# Fitting a minibinder to a mycobacterial DNA-binding protein

We start with a 63-residue minibinder that lays its second helix across the strands of a DNA-binding protein from Mycobacterium, and pairs its own second strand with one of them.

Here is the target: MSDVEYKKPLPRPTETDQPHWEGLKRHQVLVQRCDDCQTWLWYPRQMCSNCTSFALSWTEVDPTGTIYSFTTQHHATGSKFDSELPYSVAVVELDAAPEVKLVGPVNNVTPEEIHIGQRVRGTFLDATPEVTFLHFEPTDTESDT

And here is the starting design: GEEIEMTPESAEELLEFIRRLERIVRERDSEDYRIMLELARTVMRFYGGPPMVLRFHFPFPFQ

Predicted starting complex, target first:
């Protein structure tokens, strides 16, 4: 079986961030939380940035939140044919842990639609058998009365 | 919000920008630069090819 479809750079997990990447392969978003001061921590570290405790636990969070910051990619004026659609990447502030800002591409949105404060949910891209990335997409609007 | 635009001529230019941000983040404890670094790294991972216009949108003013 071949995985040559994914040709972009892959992450190199470290001992410290390995649990996050293993969680993504199970389609779970794991982030650290300090057992002593309950501060959420991102990016993964060995010691709490708030109280210097080493008692850190990996905790599953629902990957829903709002776009805090984003970038869009557009082909430059005068460039050769560019077959790629504009592409968006966002920093997402999680509802469950506002101190945690996760980053990933945002699918199913145009450059004109994406905005700061937009609601999104996490999705998973199984890029290779060994690597899953966290992506995002806009949440659907439910009808209400 | 603050919008910043850049037009890297190549993947090498974007990578050099990332290296500059890495240096700044190491020297300063600045959430603004750390956020820009994370965005730029993720963009590089999904970079569609040169030349591209990148537009960054932040809820804070840059320095």
């Amino acid at each position: 079986m071949s995985d040559v479809e994914y040709k972009k750079p892959l992450p190199r997990p470290t001992e410290t961030d390995q649990p996050h990447w293993e969680g993504l392969k199970r389609h779970q978003v794991l982030v650290q939380r300090c057992d002593d001061c309950q501060t959420w921590l991102w990016y993964p570290r060995q010691m709490c940035s708030n109280c210097t405790s080493f008692a850190l636990s990996w905790t599953e969070v629902d990957p829903t939140g709002t776009i805090y910051s984003f970038t869009t990619q557009h082909h430059a004026t005068g460039s050769k044919f560019d077959s790629e659609l504009p592409y968006s990447v966002a920093v997402v502030e999680l509802d469950a842990a506002p101190e945690v800002k996760l980053v990933g591409p945002v699918n199913n949105v145009t450059p004109e639609e994406i905005h700061i404060g937009q609601r999104v949910r996490g999705t998973f891209l199984d890029a290779t058998p060994e690597v899953t990335f966290l992506h995002f997409e806009p949440t659907d609007t439910e009808s209400d009365t | 919000g603050e919008e910043i635009e850049m037009t890297p001529e190549s993947a090498e230019e974007l990578l050099e920008f990332i290296r500059r941000l890495e240096r700044i983040v190491r020297e300063r404890d600045s959430e603004d630069y750390r956020i820009m670094l994370e965005l730029a790294r993720t963009v590089m991972r999904f970079y569609g090819g040169p030349p591209m216009v990148l537009r960054f949108h932040f809820p804070f003013p840059f320095q």

From the binder's helix, Leu39, Thr42 and Val43 gather around target Val89. Along its strand, Val53, Arg55 and His57 make backbone hydrogen bonds to target His74, Thr72 and Phe70. All structures here are modelled, and all binding effects are predicted from them, not measured. We compare each design with its parent, the best one so far.

## F58H

Binder Phe58, in the final loop, rests against target Ser69. With histidine in its place, the design is predicted to bind worse, so we keep phenylalanine. The model finds no reliable pose, and we can only guess that a smaller, more polar ring supports this loop less well.

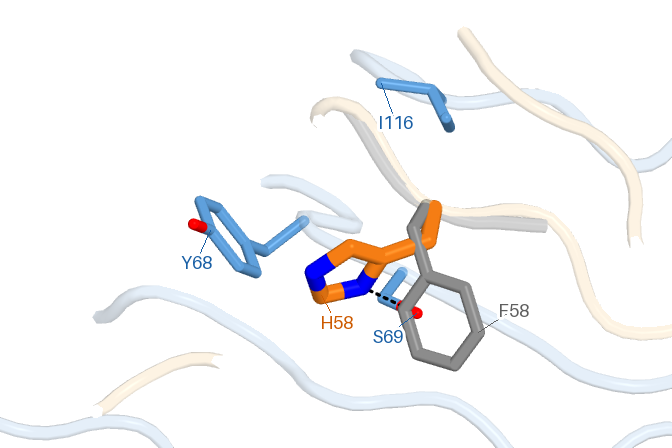
F58H, with the old side chain in gray, the new one in orange, and target Tyr68, Ser69 and Ile116 in blue. In every panel, a dashed line is a polar contact in that particular model; the text counts only contacts that most of the models share.

## F56Q

On the binder's strand, Phe56 lies against target Thr71, and we change it to glutamine. This design is far less likely to bind, by the model, and is dropped. Again there is no dependable pose. The hydrophobic ring may help seat the strand.

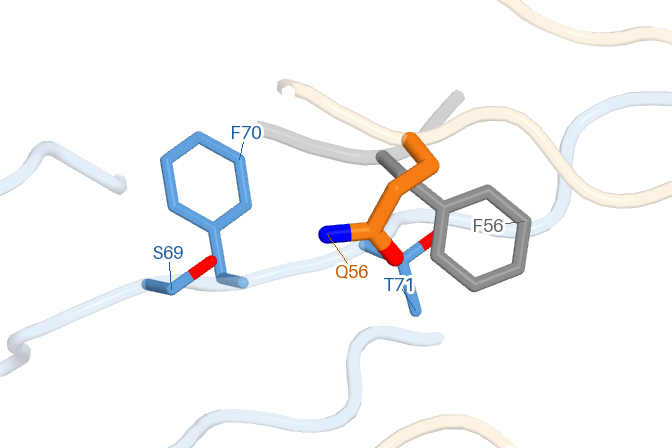
F56Q beside target Ser69, Phe70 and Thr71.

## T42R and F46I

Now take two binder helix positions. Thr42 touches target Val89, Val103 and Gly104, while Phe46 touches Tyr87, Pro105 and His135. With arginine and isoleucine, the prediction is about level, and the parent stays. Arg42 hydrogen-bonds to the backbone of target Val103 and Ile46 meets Pro86, perhaps offsetting the lost packing.

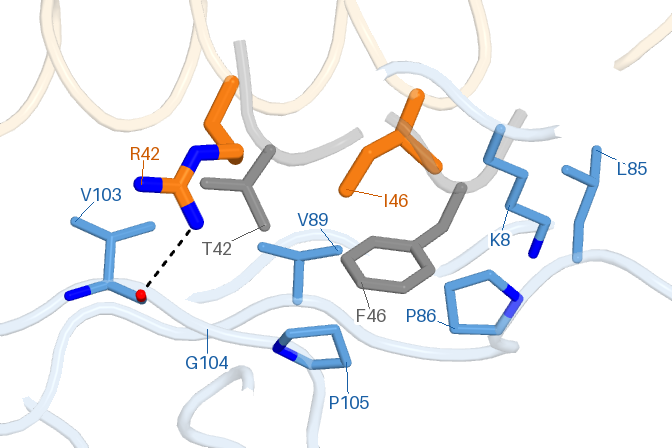
T42R and F46I among target residues including Pro86, Val89, Val103 and Pro105.

## E2R and M44Y

Neither Glu2 nor Met44 of the binder holds a steady target contact. Changed to arginine and tyrosine, they give a design predicted to bind about as well, and we leave it. The new side chains make no lasting contact either.

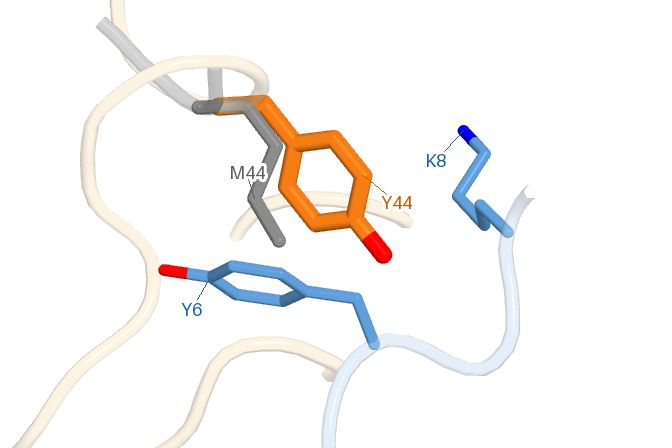
M44Y with target Tyr6 and Lys8.

## T7M and E31Y

Binder Thr7, which grazes target Ala76, becomes methionine, and Glu31, salt-bridged to target Lys101, becomes tyrosine. Expected binding hardly changes, so the parent stands. Met7 still only grazes, while Tyr31 packs and hydrogen-bonds with the same lysine, plausibly substituting for the bridge.

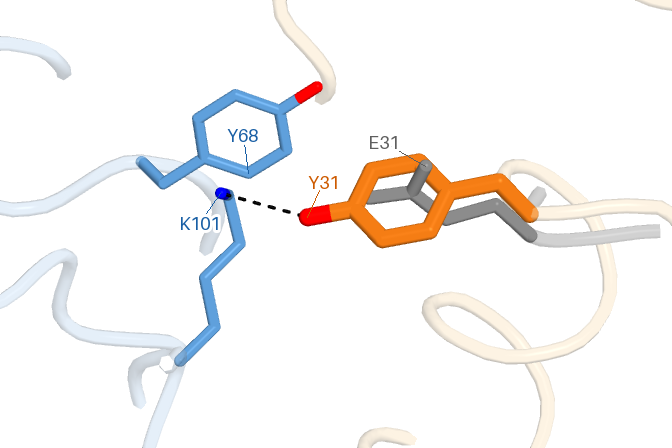
E31Y beside target Tyr68 and Lys101.

## P8V and M44L

Next, binder Pro8 becomes valine and Met44 becomes leucine. Neither original engages the target steadily. The design comes out ahead in the prediction and becomes the parent. The replacements also lack steady contacts, though binder Leu39 gains target Thr71. Valine generally suits a strand better than proline, and leucine suits a helix, so the fold may benefit. We cannot separate the two mutations.

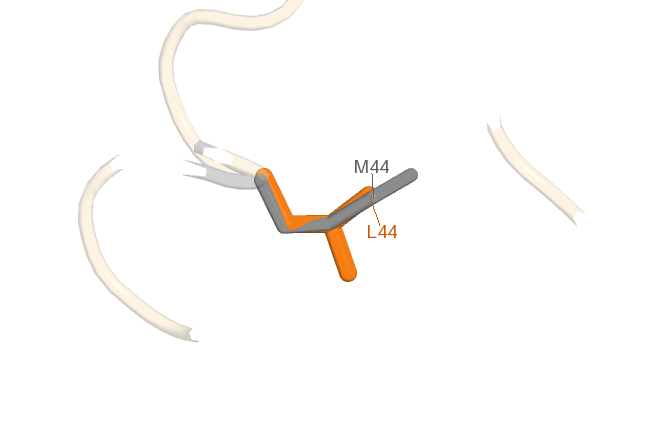
M44L, with no target residue near enough to show.

## L14Y and D32H

Binder Leu14 and Asp32, one on each helix, have no regular target partners. Tyrosine and histidine leave predicted binding about the same, and we retain the parent. Neither finds a partner, and nearby interface contacts show both gains and a loss.

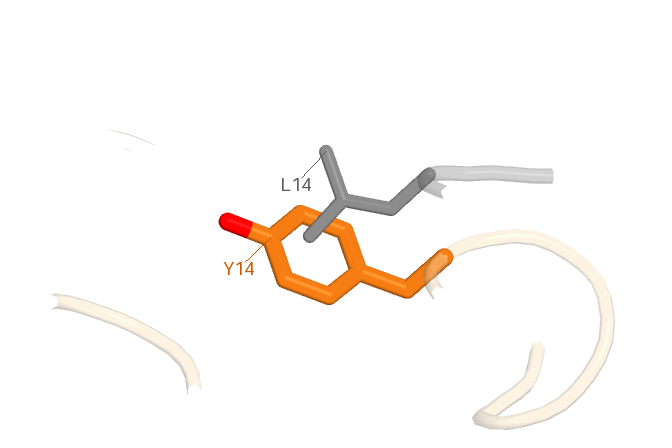
L14Y, with no target residue in range.

## E2R and D32H

What about arginine for binder Glu2 together with histidine for Asp32, both positions without steady contacts? This design is expected to be a stronger binder, and we carry both mutations forward.

Neither new residue engages the target, but binder Glu31 switches from target Lys101 to Tyr68, and Ile35 gains target Ser69. Removing two negative charges may shift how the helix sits. Each mutation has already appeared in a neutral pair, so neither gets sole credit.

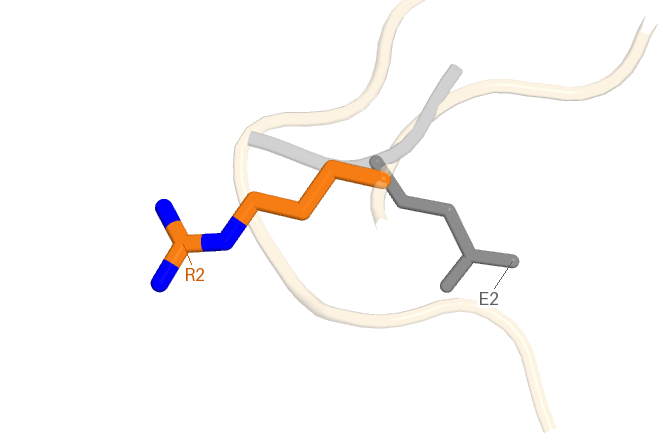
E2R, with no target residue close enough to draw.

## P50G

Binder Pro50, in the loop between helix and strand, has no steady target contact. With glycine there, the design is predicted to bind better, and it is our new parent. Gly50 brushes target His75 and Phe81, while binder Pro51 gains a backbone hydrogen bond to His75 and Met52 packs against it. Glycine's flexibility probably lets the loop settle closer.

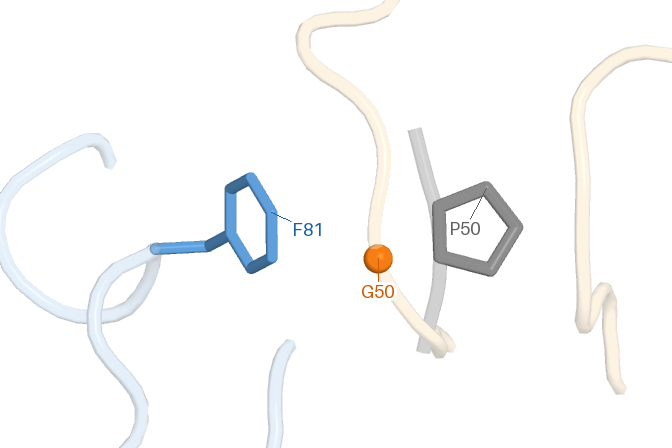
P50G near target Phe81.

## L39V and F60W

Binder Leu39, nestled among target Phe70, Thr71, Val89, Ala90 and Val91, becomes valine. Phe60, just reaching target Tyr68, becomes tryptophan. The pair comes out behind in the prediction and is set aside. Trp60 does lean on Tyr68, but Val39 gives up target Phe70, Ala90 and Val91 while gaining Val103. Valine may be too short, though either mutation could be responsible.

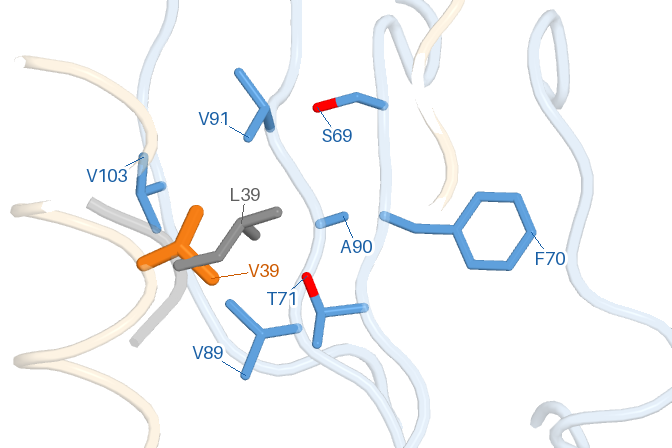
L39V among target residues including Phe70, Thr71, Val89, Val91 and Val103.

## L54F

Binder Leu54 sits against target Gln73, and we enlarge it to phenylalanine. A weaker binder is expected, so leucine stays. The ring still meets Gln73, but the binder's helix loses packing with target Tyr68, Ser69 and Phe133, suggesting that the bulk nudges it.

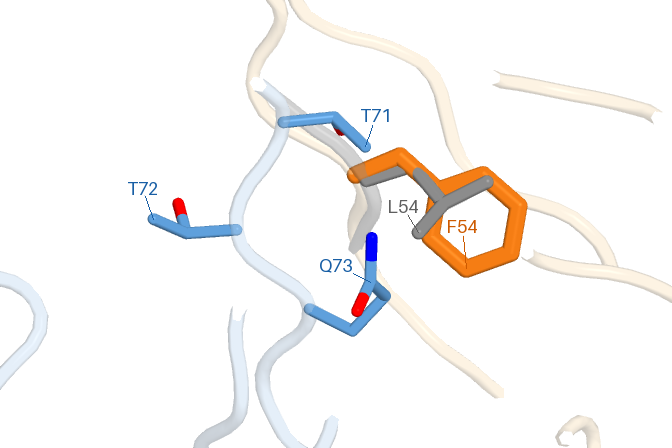
L54F alongside target Thr71, Thr72 and Gln73.

## E31Q and R55S

Binder Glu31 packs and hydrogen-bonds with target Tyr68, as Arg55 does with target His74. They become glutamine and serine. By the model, this design is less likely to bind, and we discard it. Gln31 keeps only its hydrogen bond. Ser55 preserves the backbone pairing but loses His74, so the long side chain may matter, although its effect is not isolated.

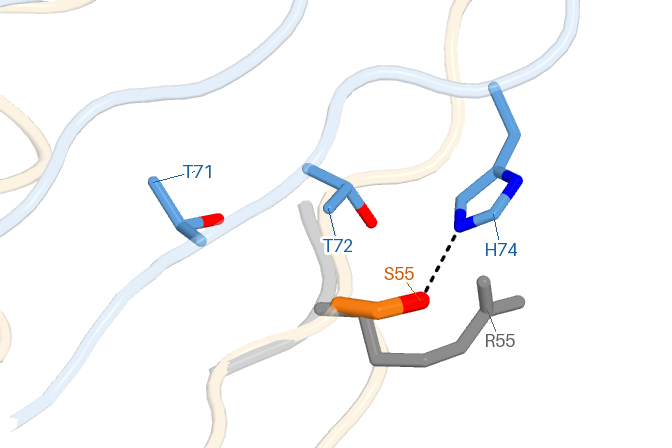
R55S with target Thr71, Thr72 and His74.

## G49I

Back in the binder's loop, Gly49 skims target His75 and Phe81. Isoleucine here is predicted to bind far worse, and glycine stays. Ile49 has no steady contact, and binder Glu31 returns from target Tyr68 to Lys101. A branched residue may prevent a turn that glycine makes easily.

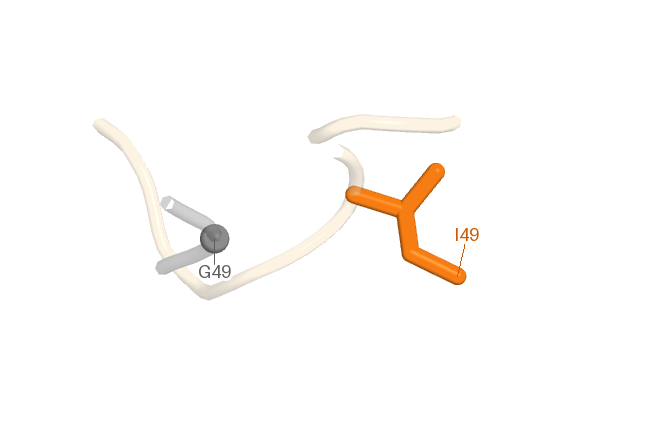
G49I, with the old binder laid onto the new pose and no target residue near enough to draw.

## H32D and G50P

We now restore aspartate at binder His32, which lacks steady contacts, and proline at Gly50, which brushes target His75 and Phe81. The design comes out far behind in the prediction, and the parent holds. Neither restored residue engages the target, and binder Glu31 returns to target Lys101. This fits a benefit from loop flexibility, though both reversals may contribute.

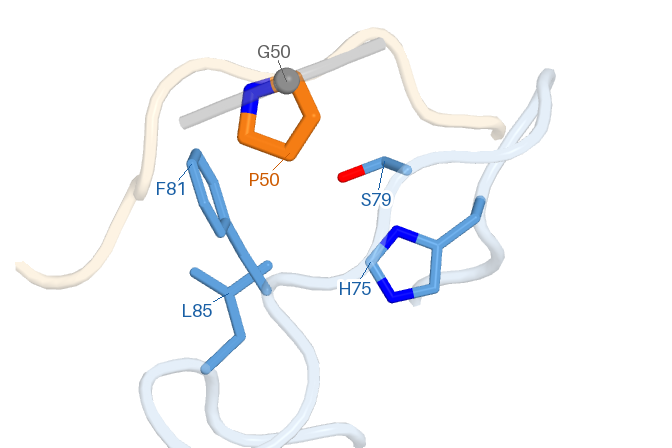
G50P with target His75, Ser79, Phe81 and Leu85.

## Y47F and L54F

Binder Tyr47 lightly touches target Lys8, and Leu54 contacts target Gln73. Both become phenylalanine. The design is predicted to bind worse, so neither is kept. Phe47 reaches target Tyr87, Val89 and Pro105, and Phe54 retains Gln73, but binder Pro51 and Met52 let go of target His75. Since L54F is unfavorable alone, it may explain the decline.

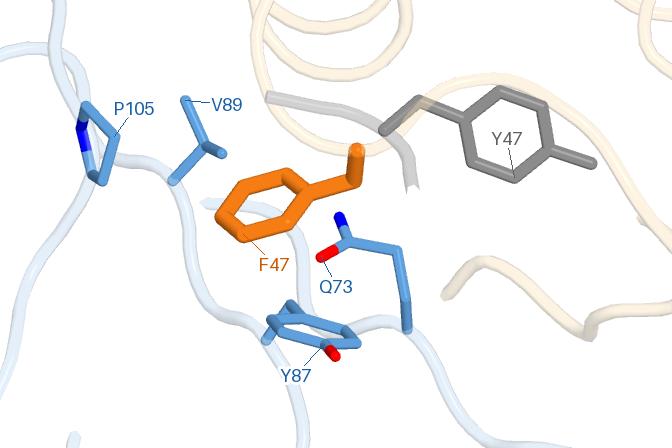
Y47F with target Gln73, Tyr87, Val89 and Pro105.

## E31K and V53Q

Binder Glu31, on target Tyr68, becomes lysine, and Val53, backbone-paired with target His74, becomes glutamine. The prediction is about even, and we keep the parent. Gln53 maintains the backbone bond. Lys31 has no steady contact, suggesting that this position's hold on Tyr68 is dispensable.

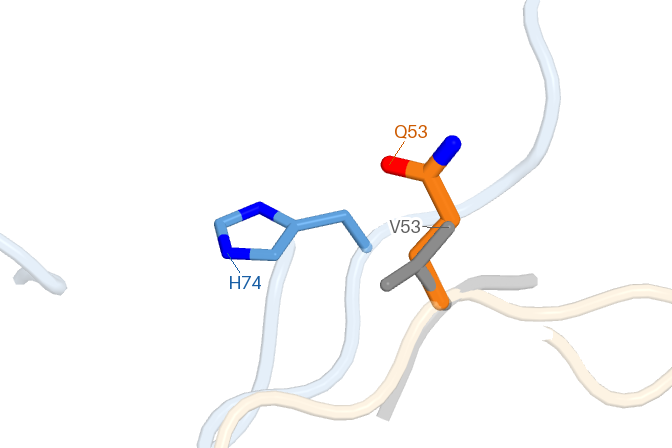
V53Q beside target His74.

## E2R, P8V, D32H, M44L and P50G together

The best design overall carries these five mutations and is predicted to bind far better than the start, with a confidently modelled interface.

Its sequence is: GREIEMTVESAEELLEFIRRLERIVRERDSEHYRIMLELARTVLRFYGGGPMVLRFHFPFPFQ

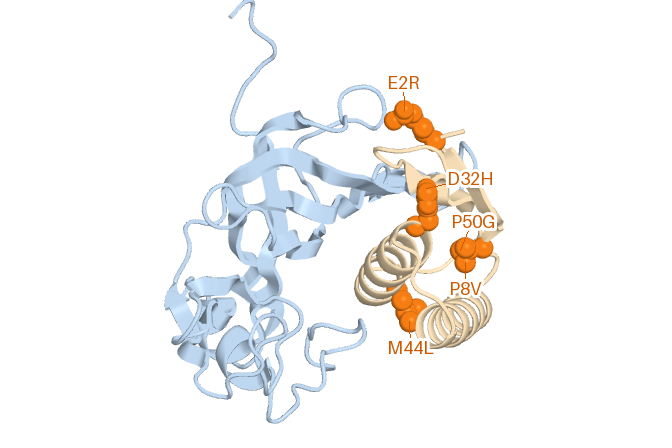
The final complex, with the target in pale blue, the binder in pale orange and the mutated side chains as orange spheres.

So what does this target want? The predictions favor a binder strand paired through residues 53, 55 and 57 with target Phe70 to His74. It carries aromatic Phe56, moderately sized Leu54 and probably long Arg55, followed by Phe58. On the helix, they favor hydrophobic Ile35, Leu39 and Val43 over the target surface from Tyr68 to Val89 and Val91. Binder positions 31, 42 and 46 also contact the target, but tolerate some substitutions.

The predicted gains come from positions with little direct contact: Val8 with Leu44, Arg2 with His32, and a flexible Gly50 beside Gly49. The predictions argue against a bulky or rigid residue in that loop, polar replacements at 56 and 58, a ring at 54 and, less certainly, shorter side chains at 39 and 55.